Mutations at the interface of a nanobody and an Exiguobacterium PilZ protein

The surface covered by the binder, a 120-residue nanobody, lay on a PilZ domain-containing protein from Exiguobacterium. It comprised a loop bearing two leucines and a proline, flanked by strands presenting an arginine and a tryptophan. All structures and binding effects described here came from calculation rather than experiment.

Target sequence: MRYRRQETFRYILPNPRFIPYRLIWEDKELHDGEAQLLNISAHGLKMRCDYLFPLSEGLKVQVKLDLVPLIQPLDLTGHVRHRGQMGSLYDYGIRLESDSDETQQLVTMIKAYARENQ

Starting binder: QVQLQESGGGLVQPGGSLRLSCAASGLTFIIEDMSWYRQAPGKERELVATTFRTNDKPQYADSVKGRFTISRDNAKNTVSLQMNSLKPEDTAVYYCNLITTRDGEYTHYWGQGTQVTVSS

Backbone model:
């Protein structure tokens, strides 16, 4: 069996890290804010914020990841796959639409950040 | 089988009002979001208004804020759109949309549409 399981590395942040996000529908910004990044992988992330995202078809979530000072910030776009309520806050599972180059840059950033924040 | 039936469309003069209604049948899952979209001839479909299962406030497109009011009745699985101060640019087919959670994924259901025409 060569490849049969979930091999996506998912990094769970040990300390709160807040990232900016924008909600976009058909090229129009609906809202922007900051969310607590809870975990991240090559293909997705989970974040927590105080704004209720609609589940509208075609809604995009753009985040800016600037986790490691010596690595270029990444602007990534994705879609909501899960919306849950945590008291007065909301958790969002986001699936990223990154191409292979963005995915490699993201993995590099995650690994560097994890090394610095053991 | 989930089906959505819109009603309440029609022809109205500018400045007039209409109330759209959408009733869901065959639904066995909790509805998360109920929305109205519209599509004018030759244009892409656009989101008009959304209401949520939670107690958060509805959200509206800028072009309809202050003129349209969305409401939902969870007991009847019904969503309505009160449209006041109608303008010719509100002319479109209006579609209701429901989102449910099934097996951990969101599923969209669409109505067939109801025509709204605002013409002098």
């Amino acid at each position: 069996m060569r490849y049969r399981r979930q091999e996506t590395f998912r990094y769970i942040l040990p300390n709160p890290r807040f990232i900016p996000y924008r909600l976009i529908w058909e090229d129009k910004e609906l809202h922007d804010g900051e969310a607590q990044l809870l975990n991240i992988s090559a293909h997705g992330l989970k974040m927590r914020c105080d704004y209720l995202f609609p589940l509208s078809e075609g809604l995009k979530v753009q985040v800016k990841l600037d986790l490691v000072p010596l690595i270029q910030p990444l602007d990534l776009t994705g879609h909501v796959r899960h919306r849950g309520q945590m008291g007065s806050l909301y958790d969002y599972g986001i699936r990223l639409e990154s191409d292979s180059d963005e995915t490699q840059q993201l993995v590099t950033m995650i690994k560097a950040y994890a090394r610095e924040n053991q | 089988q989930v089906q959505l039936q819109e009603s309440g469309g029609g022809l109205v003069q500018p400045g007039g009002s209409l109330r759209l209604s959408c009733a869901a049948s065959g639904l066995t899952f909790i509805i998360e979001d109920m929305s109205w979209y519209r599509q004018a001839p030759g244009k892409e479909r656009e989101l008009v208004a959304t209401t949520f299962r939670t107690n958060d406030k509805p959200q509206y497109a800028d072009s309809v804020k202050g003129r349209f009011t969305i409401s939902r009745d969870n007991a009847k699985n019904t969503v309505s759109l009160q449209m006041n101060s109608l303008k010719p640019e509100d002319t479109a087919v209006y579609y209701c949309n429901l989102i449910t959670t099934r097996d951990g994924e969101y599923t969209h259901y669409w109505g067939q549409g109801t025509q709204v025409t605002v013409s002098s």

Residues were numbered sequentially along each chain, without an antibody numbering scheme. All mutations were in the binder, and each variant was built on, and compared with, the best design so far.

1. The variant p.Phe52Ser/p.Ile99Thr/p.Tyr106Arg altered three contacts. Phe52 had packed against target Leu52 and Pro54, and Ile99 and Tyr106 against target Leu55, with Tyr106 also hydrogen-bonding to the target Arg83 backbone. It was predicted to disfavor complex formation strongly. No reliable pose emerged, probably because polar side chains suited this nonpolar loop poorly.

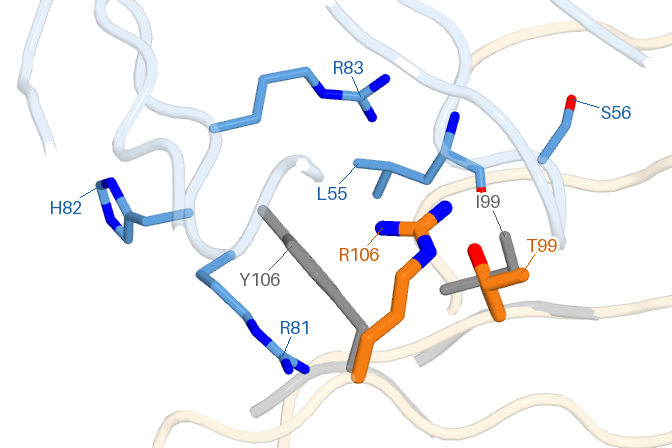
Binder p.Tyr106Arg/p.Ile99Thr, laid onto the earlier pose near target Leu55 and Arg83, with old side chains gray, new ones orange and target residues blue. The close-ups each come from a single predicted structure, whose polar contacts are dashed; only those that persist from model to model count as bonds in the text.

2. In p.Glu32Gln/p.Asp56Gly/p.Tyr106Phe, Glu32 had formed a salt bridge with target Arg83, Asp56 had lacked steady contacts, and Tyr106 had bridged target Leu55 and Arg83. The variant was computed to be affinity-lowering. Its placement was uncertain, but losing a charge and a hydroxyl near the arginine may have contributed.

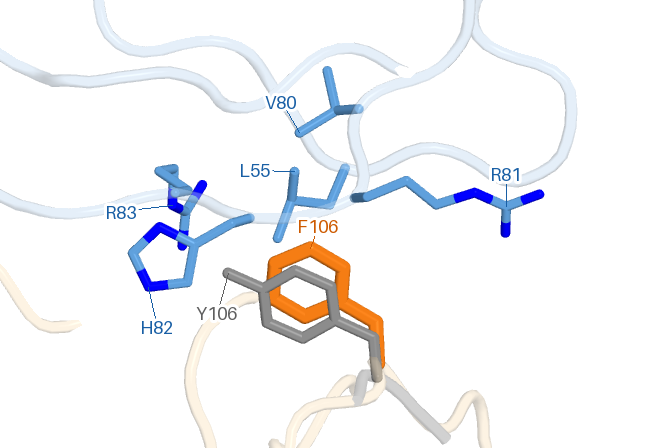
Binder p.Tyr106Phe with target Leu55, His82 and Arg83.

3. The pair p.Ile99Ala/p.His108Tyr changed CDR3, where Ile99 had touched target Leu55 and His108 target Ser56 and Glu57. Engineered into the starting design, it greatly tightened predicted binding and was carried forward. Ala99 still touched the leucine, Tyr108 covered all three target residues, and binder Glu32 also reached Leu55. The smaller alanine perhaps let its neighbors close around the leucine.

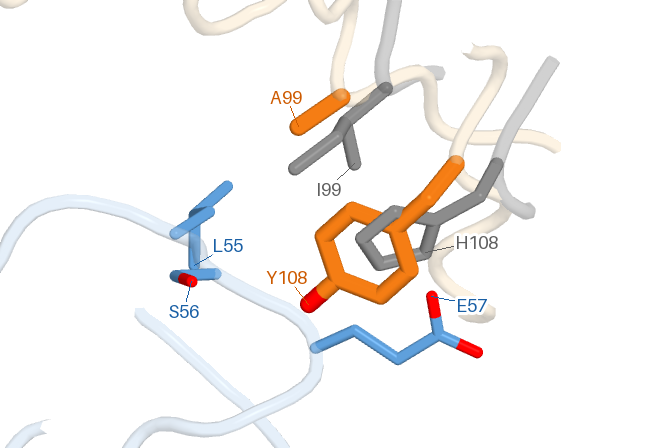
Binder p.His108Tyr/p.Ile99Ala with target Leu55, Ser56 and Glu57.

4. Before p.Asp33Leu/p.Gln59Ile/p.Tyr106Ala, the three residues had hydrogen-bonded to the target backbone at Leu55, Leu52 and Arg83, respectively, and Asp33 had also paired with the Arg83 charge. The change severely impaired modelled binding. No pose could be trusted, plausibly because aliphatic side chains cannot supply such bonds.

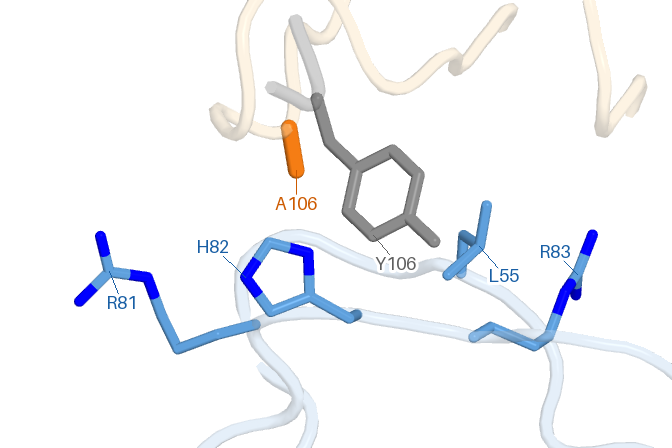
Binder p.Tyr106Ala, laid onto the earlier pose near target Leu55, His82 and Arg83.

5. As for p.Thr54Ile/p.Glu105Asp/p.Thr107Val, Thr54 in CDR2 had grazed target Gln85, while the two CDR3 residues had made no steady contact. The binder was predicted to bind better, and all three mutations were kept. Ile54 packed against target Leu52, Arg83 and Tyr90, Asp105 formed a salt bridge with target Arg81, and Val107 remained unengaged. Binder Asn55 took over from Asp56 in contacting target Leu52 and Tyr90. The added packing and ion pair probably helped.

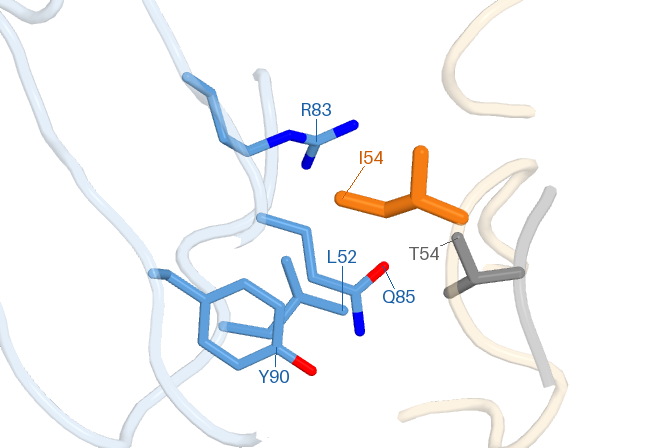
Binder p.Thr54Ile with target Leu52, Arg83, Gln85 and Tyr90.

6. In p.Asp33Ile/p.Asp105Tyr/p.Tyr106Thr, the aspartates had paired with target Arg83 and Arg81, respectively, and Tyr106 had rested on target Leu55. The change sharply decreased computed affinity. No dependable pose remained, consistent with both arginines losing an acidic partner and the leucine its aromatic cover.

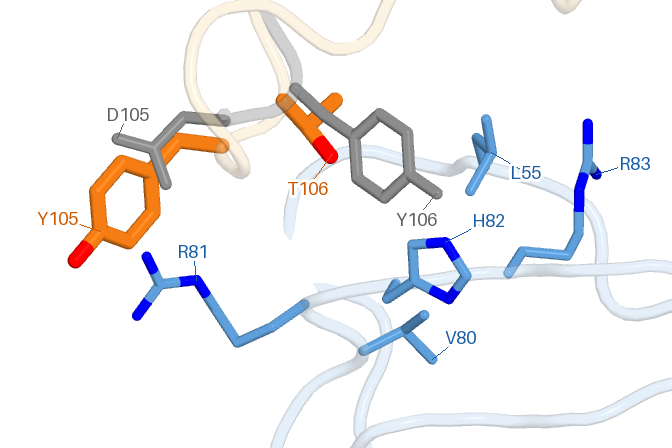
Binder p.Tyr106Thr/p.Asp105Tyr, laid onto the earlier pose near target Leu55, Arg81 and Arg83.

7. The variant p.Phe52Tyr/p.Gln59Arg/p.Tyr108Arg spanned the target loop, with Phe52 previously on its Leu52 and Pro54, Gln59 on its Tyr51 and Leu52, and Tyr108 on its Leu55 through Glu57. It was predicted to disfavor complex formation markedly. The complex was unresolved, although two added positive charges may have suited an arginine-bearing surface poorly.

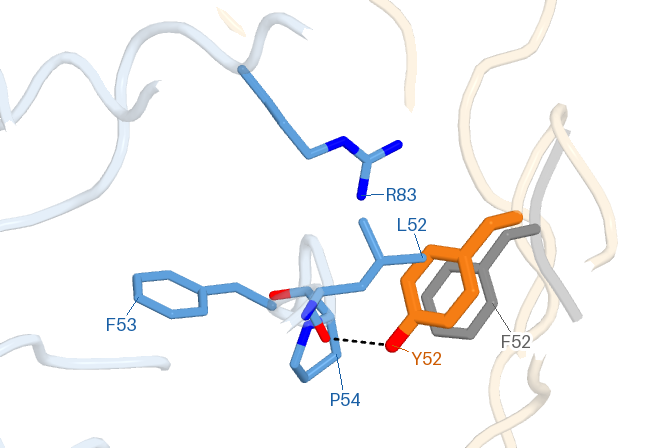
Binder p.Phe52Tyr with target Leu52, Pro54 and Arg83.

8. Of the residues in p.Phe29Tyr/p.Asn55Ser/p.Thr100Val, only Asn55 had made steady contacts, packing against target Leu52 and hydrogen-bonding to target Tyr90. The variant was modelled as affinity-enhancing and became the best design so far. Ser55 merely brushed those residues, and Tyr29 and Val100 made no steady contact, so the contacts did not explain the gain.

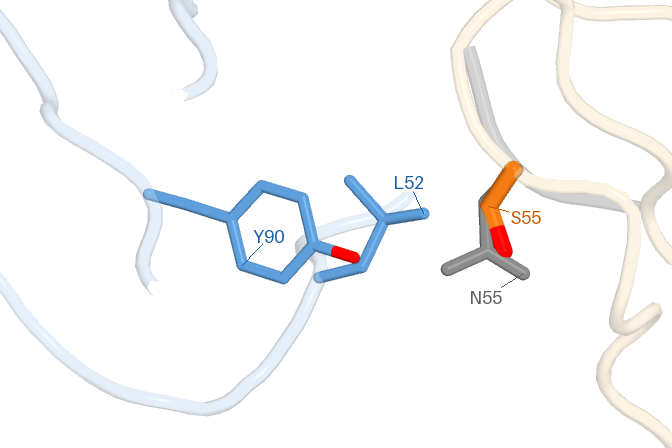
Binder p.Asn55Ser with target Leu52 and Tyr90.

9. In p.Ala99His/p.Gly104Asp/p.Asp105Glu, Ala99 had touched target Leu55, Gly104 had grazed target Arg81, and Asp105 had paired with that arginine. These mutations greatly loosened predicted binding. His99 still met the leucine, but neither new acid engaged the target. Binder Glu32 and Asp33 lost their packing on Leu55, and Glu32 its salt bridge, suggesting crowding by the histidine.

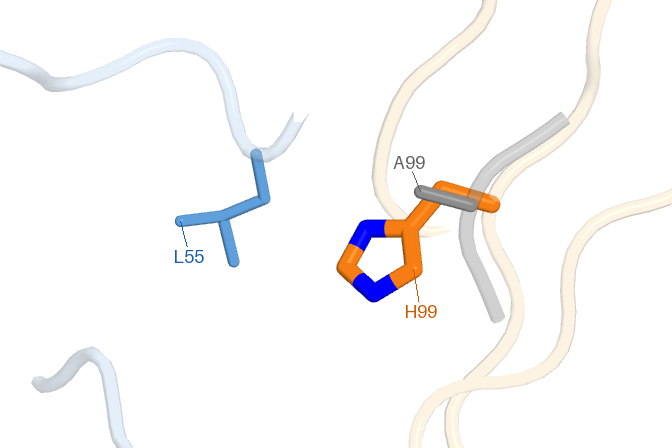
Binder p.Ala99His with target Leu55.

10. The variant p.Asp33Asn/p.Gly104Asp/p.Asp105Ser altered the aspartates paired with target Arg83 and Arg81, plus the glycine skimming the latter. Swapped in, it badly impaired computed binding. Asn33 retained its packing and backbone bond at target Leu55, and the Asp104 backbone bonded to target His82. Both aspartate salt bridges disappeared, however, suggesting that neutral polar groups were inadequate substitutes.

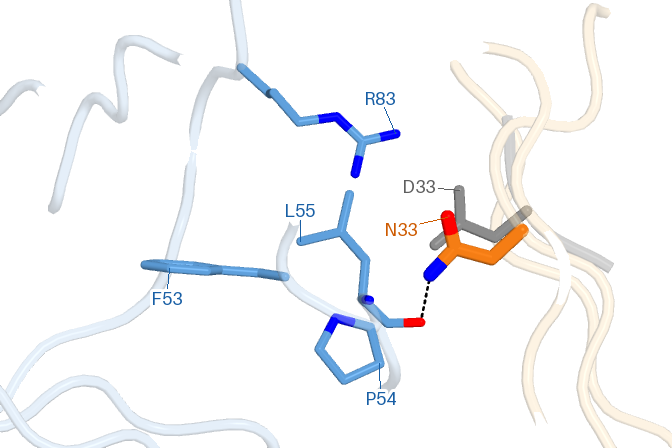
Binder p.Asp33Asn with target Pro54, Leu55 and Arg83.

11. As for p.Ser55Asp/p.Asp105Glu/p.Tyr108Asn, Ser55 had brushed target Leu52 and Tyr90, Asp105 had paired with target Arg81, and Tyr108 had covered target Leu55 through Glu57. The binder was expected to bind worse. Asp55 hydrogen-bonded to Tyr90 and Glu105 kept the salt bridge. Asn108 bonded to the Leu55 backbone but packed only against Glu57, so lost aromatic coverage may have outweighed the new bonds.

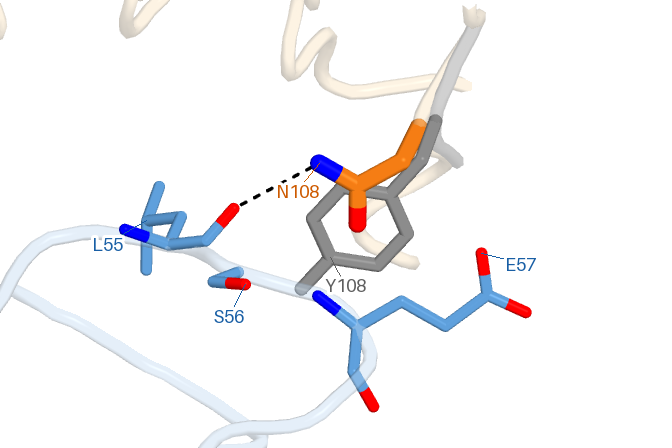
Binder p.Tyr108Asn with target Leu55, Ser56 and Glu57.

12. In p.Phe52Pro/p.Ile54Gln/p.Ala99Ser, Phe52 had packed against target Leu52 and Pro54, Ile54 against target Leu52, Arg83 and Tyr90, and Ala99 against target Leu55. Predicted affinity decreased steeply. Ser99 kept its contact, but Pro52 reached only target Leu52, Gln54 only grazed target Gln85, and binder Glu32 lost its salt bridge. Reduced nonpolar packing in CDR2 was a likely cause.

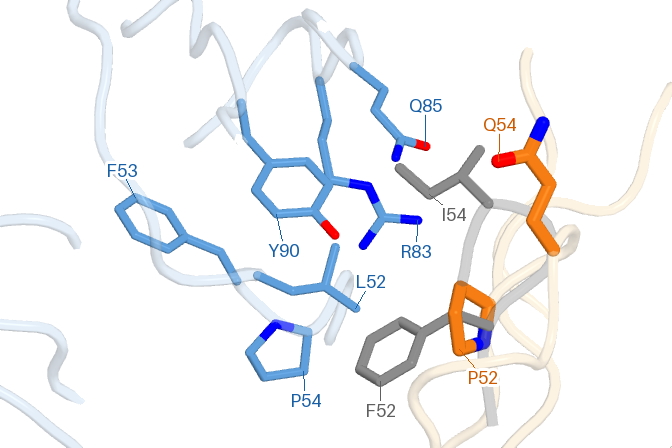
Binder p.Phe52Pro/p.Ile54Gln with target Leu52, Pro54, Gln85 and Tyr90.

13. Before p.Thr50Ser/p.Asp105Gly/p.Tyr108Phe, Thr50 had lightly touched target Pro54, Asp105 had paired with target Arg81, and Tyr108 had lain across target Leu55 through Glu57. The variant was computed to disfavor complex formation heavily. Without a credible pose, the effects of the missing charge, hydroxyl and methyl group could not be separated.

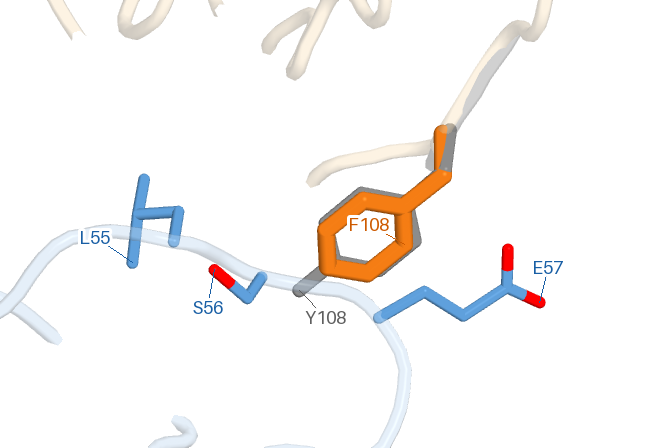
Binder p.Tyr108Phe, laid onto the earlier pose near target Leu55, Ser56 and Glu57.

14. In p.Glu32Tyr/p.Ser55Ala/p.Tyr108Arg, Glu32 and Tyr108 had both touched target Leu55, Glu32 had paired with target Arg83, and Ser55 had been peripheral. The variant was predicted to be strongly affinity-lowering. It could not be placed reliably, perhaps because it surrendered both an ion pair and a ring covering the loop.

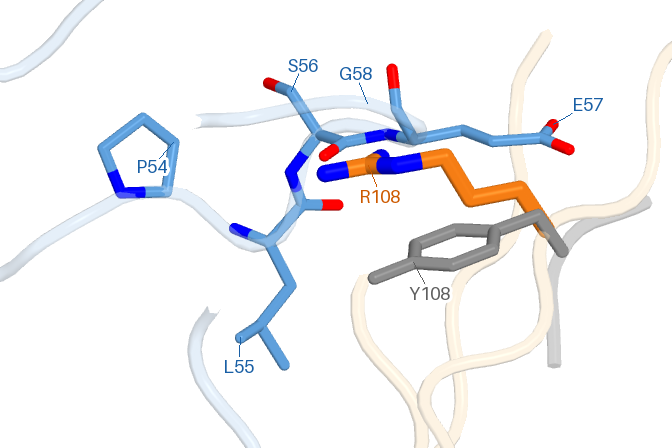
Binder p.Tyr108Arg, laid onto the earlier pose near target Leu55, Ser56 and Glu57.

15. The variant p.Asp33Ile/p.Asp105Glu/p.Tyr106Phe replaced the aspartates paired with target Arg83 and Arg81 and the tyrosine bonded to the Arg83 backbone. It loosened modelled binding considerably. Glu105 kept its salt bridge, and Ile33 and Phe106 still packed against target Leu55, but both lost their polar bonds. Binder Arg53 also approached target Arg83, so repulsion may have compounded the loss.

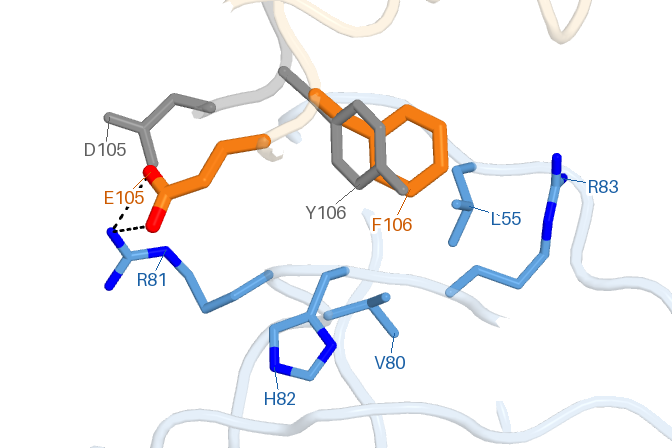
Binder p.Tyr106Phe/p.Asp105Glu with target Leu55, Arg81 and Arg83.

16. In p.Glu32Leu/p.Phe52Ile, Glu32 had contacted target Leu55 and Arg83, and Phe52 target Leu52 and Pro54. The change greatly impaired predicted binding. Both new residues packed against the same loop partners, but the salt bridge vanished and binder Ile54 lost contact with Arg83. Nonpolar contact alone apparently could not replace the charge, the ring, or both.

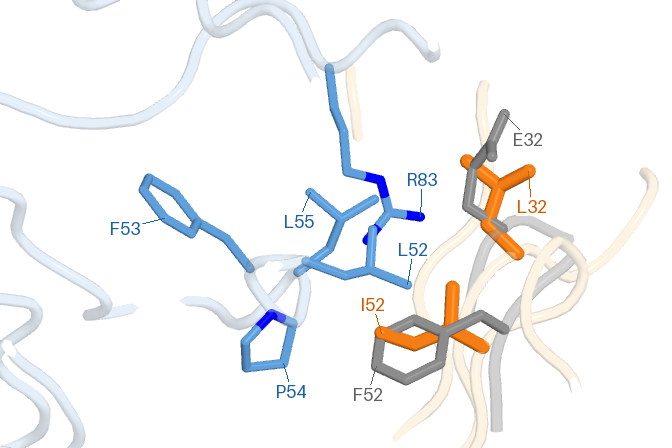
Binder p.Phe52Ile/p.Glu32Leu with target Leu52, Pro54, Leu55 and Arg83.

17. As for p.Phe52Leu/p.Ile54Val/p.Tyr108Leu, Phe52 and Ile54 had shared target Leu52, while Tyr108 had covered target Leu55 through Glu57. The binder was computed to bind far worse. No convincing pose was found, suggesting that size and shape mattered beyond hydrophobicity.

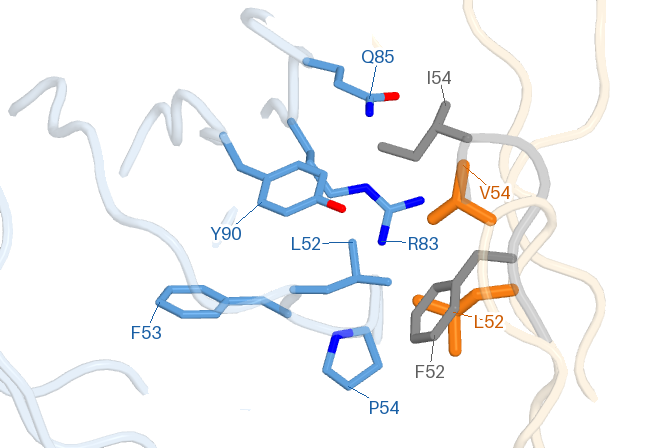
Binder p.Phe52Leu/p.Ile54Val with target Leu52, Pro54, Arg83 and Tyr90.

18. In p.Phe52Asp/p.Ser55Phe/p.Asp105Ala, Phe52 had rested on target Leu52 and Pro54, Ser55 had skimmed target Leu52 and Tyr90, and Asp105 had paired with target Arg81. Expected affinity decreased sharply. The pose was indeterminate, plausibly because a charge now faced a nonpolar patch while the arginine lost its partner.

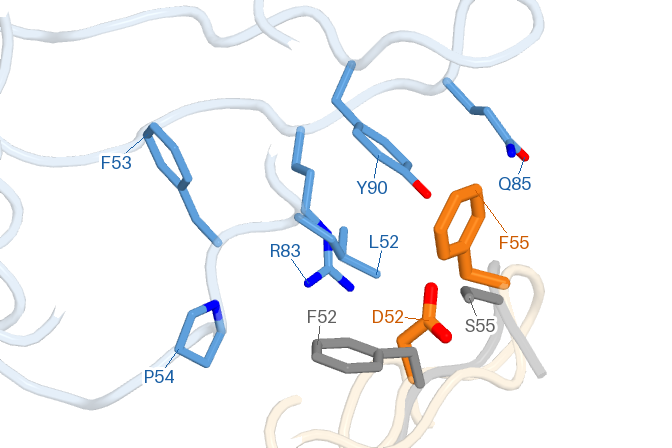
Binder p.Ser55Phe/p.Phe52Asp, laid onto the earlier pose near target Leu52, Pro54 and Tyr90.

19. The variant p.Asp33Glu/p.Tyr106Phe/p.Tyr108His changed three residues packed around target Leu55, the first two also bonded to target Arg83. It was predicted to disfavor complex formation strongly. Glu33 preserved the aspartate's interactions, but Phe106 lost the backbone bond and its packing on target Arg81 and His82. His108 gained backbone bonds yet, like binder Glu32 and Ala99, no longer packed against Leu55. A looser enclosure of that leucine probably contributed.

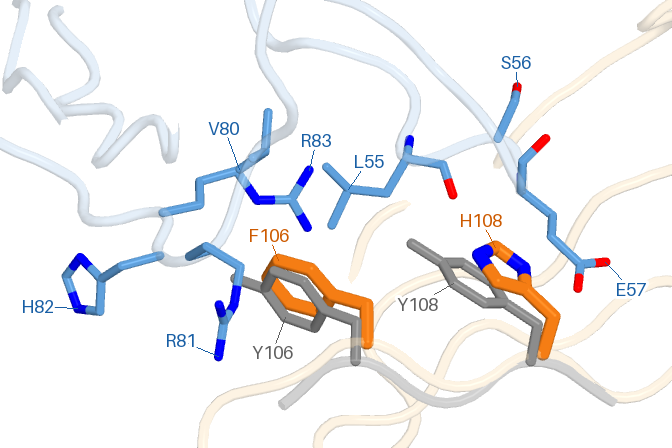
Binder p.Tyr106Phe/p.Tyr108His with target Leu55, Glu57, Val80 and Arg83.

The best design overall was variant 8, which accumulated p.Phe29Tyr/p.Thr54Ile/p.Asn55Ser/p.Ile99Ala/p.Thr100Val/p.Glu105Asp/p.Thr107Val/p.His108Tyr. It was predicted to bind far better than the starting design, with a confidently modelled interface.

Final binder: QVQLQESGGGLVQPGGSLRLSCAASGLTYIIEDMSWYRQAPGKERELVATTFRISDKPQYADSVKGRFTISRDNAKNTVSLQMNSLKPEDTAVYYCNLAVTRDGDYVYYWGQGTQVTVSS

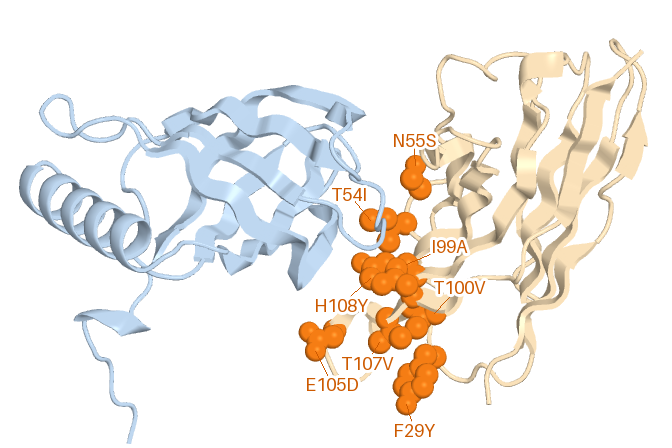
The whole final complex, with the target pale blue, the binder pale orange and side chains that differ from the start as orange spheres.

Because mutations always came in groups, individual preferences remained inferences. The predictions favored enclosing target Leu55 with a small alanine at binder position 99 and tyrosines at 106 and 108, the former also bonding to the target Arg83 backbone. They favored acids opposite the target arginines: binder Glu32 and Asp33 for Arg83, and Asp105 for Arg81. In CDR2, they favored Phe52 over target Leu52 and Pro54, Ile54 against target Leu52, Arg83 and Tyr90, and Gln59 bonding to target Tyr51 and the Leu52 backbone. Framework residues completed the interface, with binder Tyr37 and Arg45 on target Trp25, Leu47 on target Pro54, and Trp110 bonded to target Glu57.

The predictions argued against neutralizing those acids, adding positive charge at the interface, placing bulky or polar residues at binder position 99, and trimming Ile54. Every variant that replaced binder Phe52, Tyr106 or Tyr108 fared worse, even when the substitute was another aromatic residue.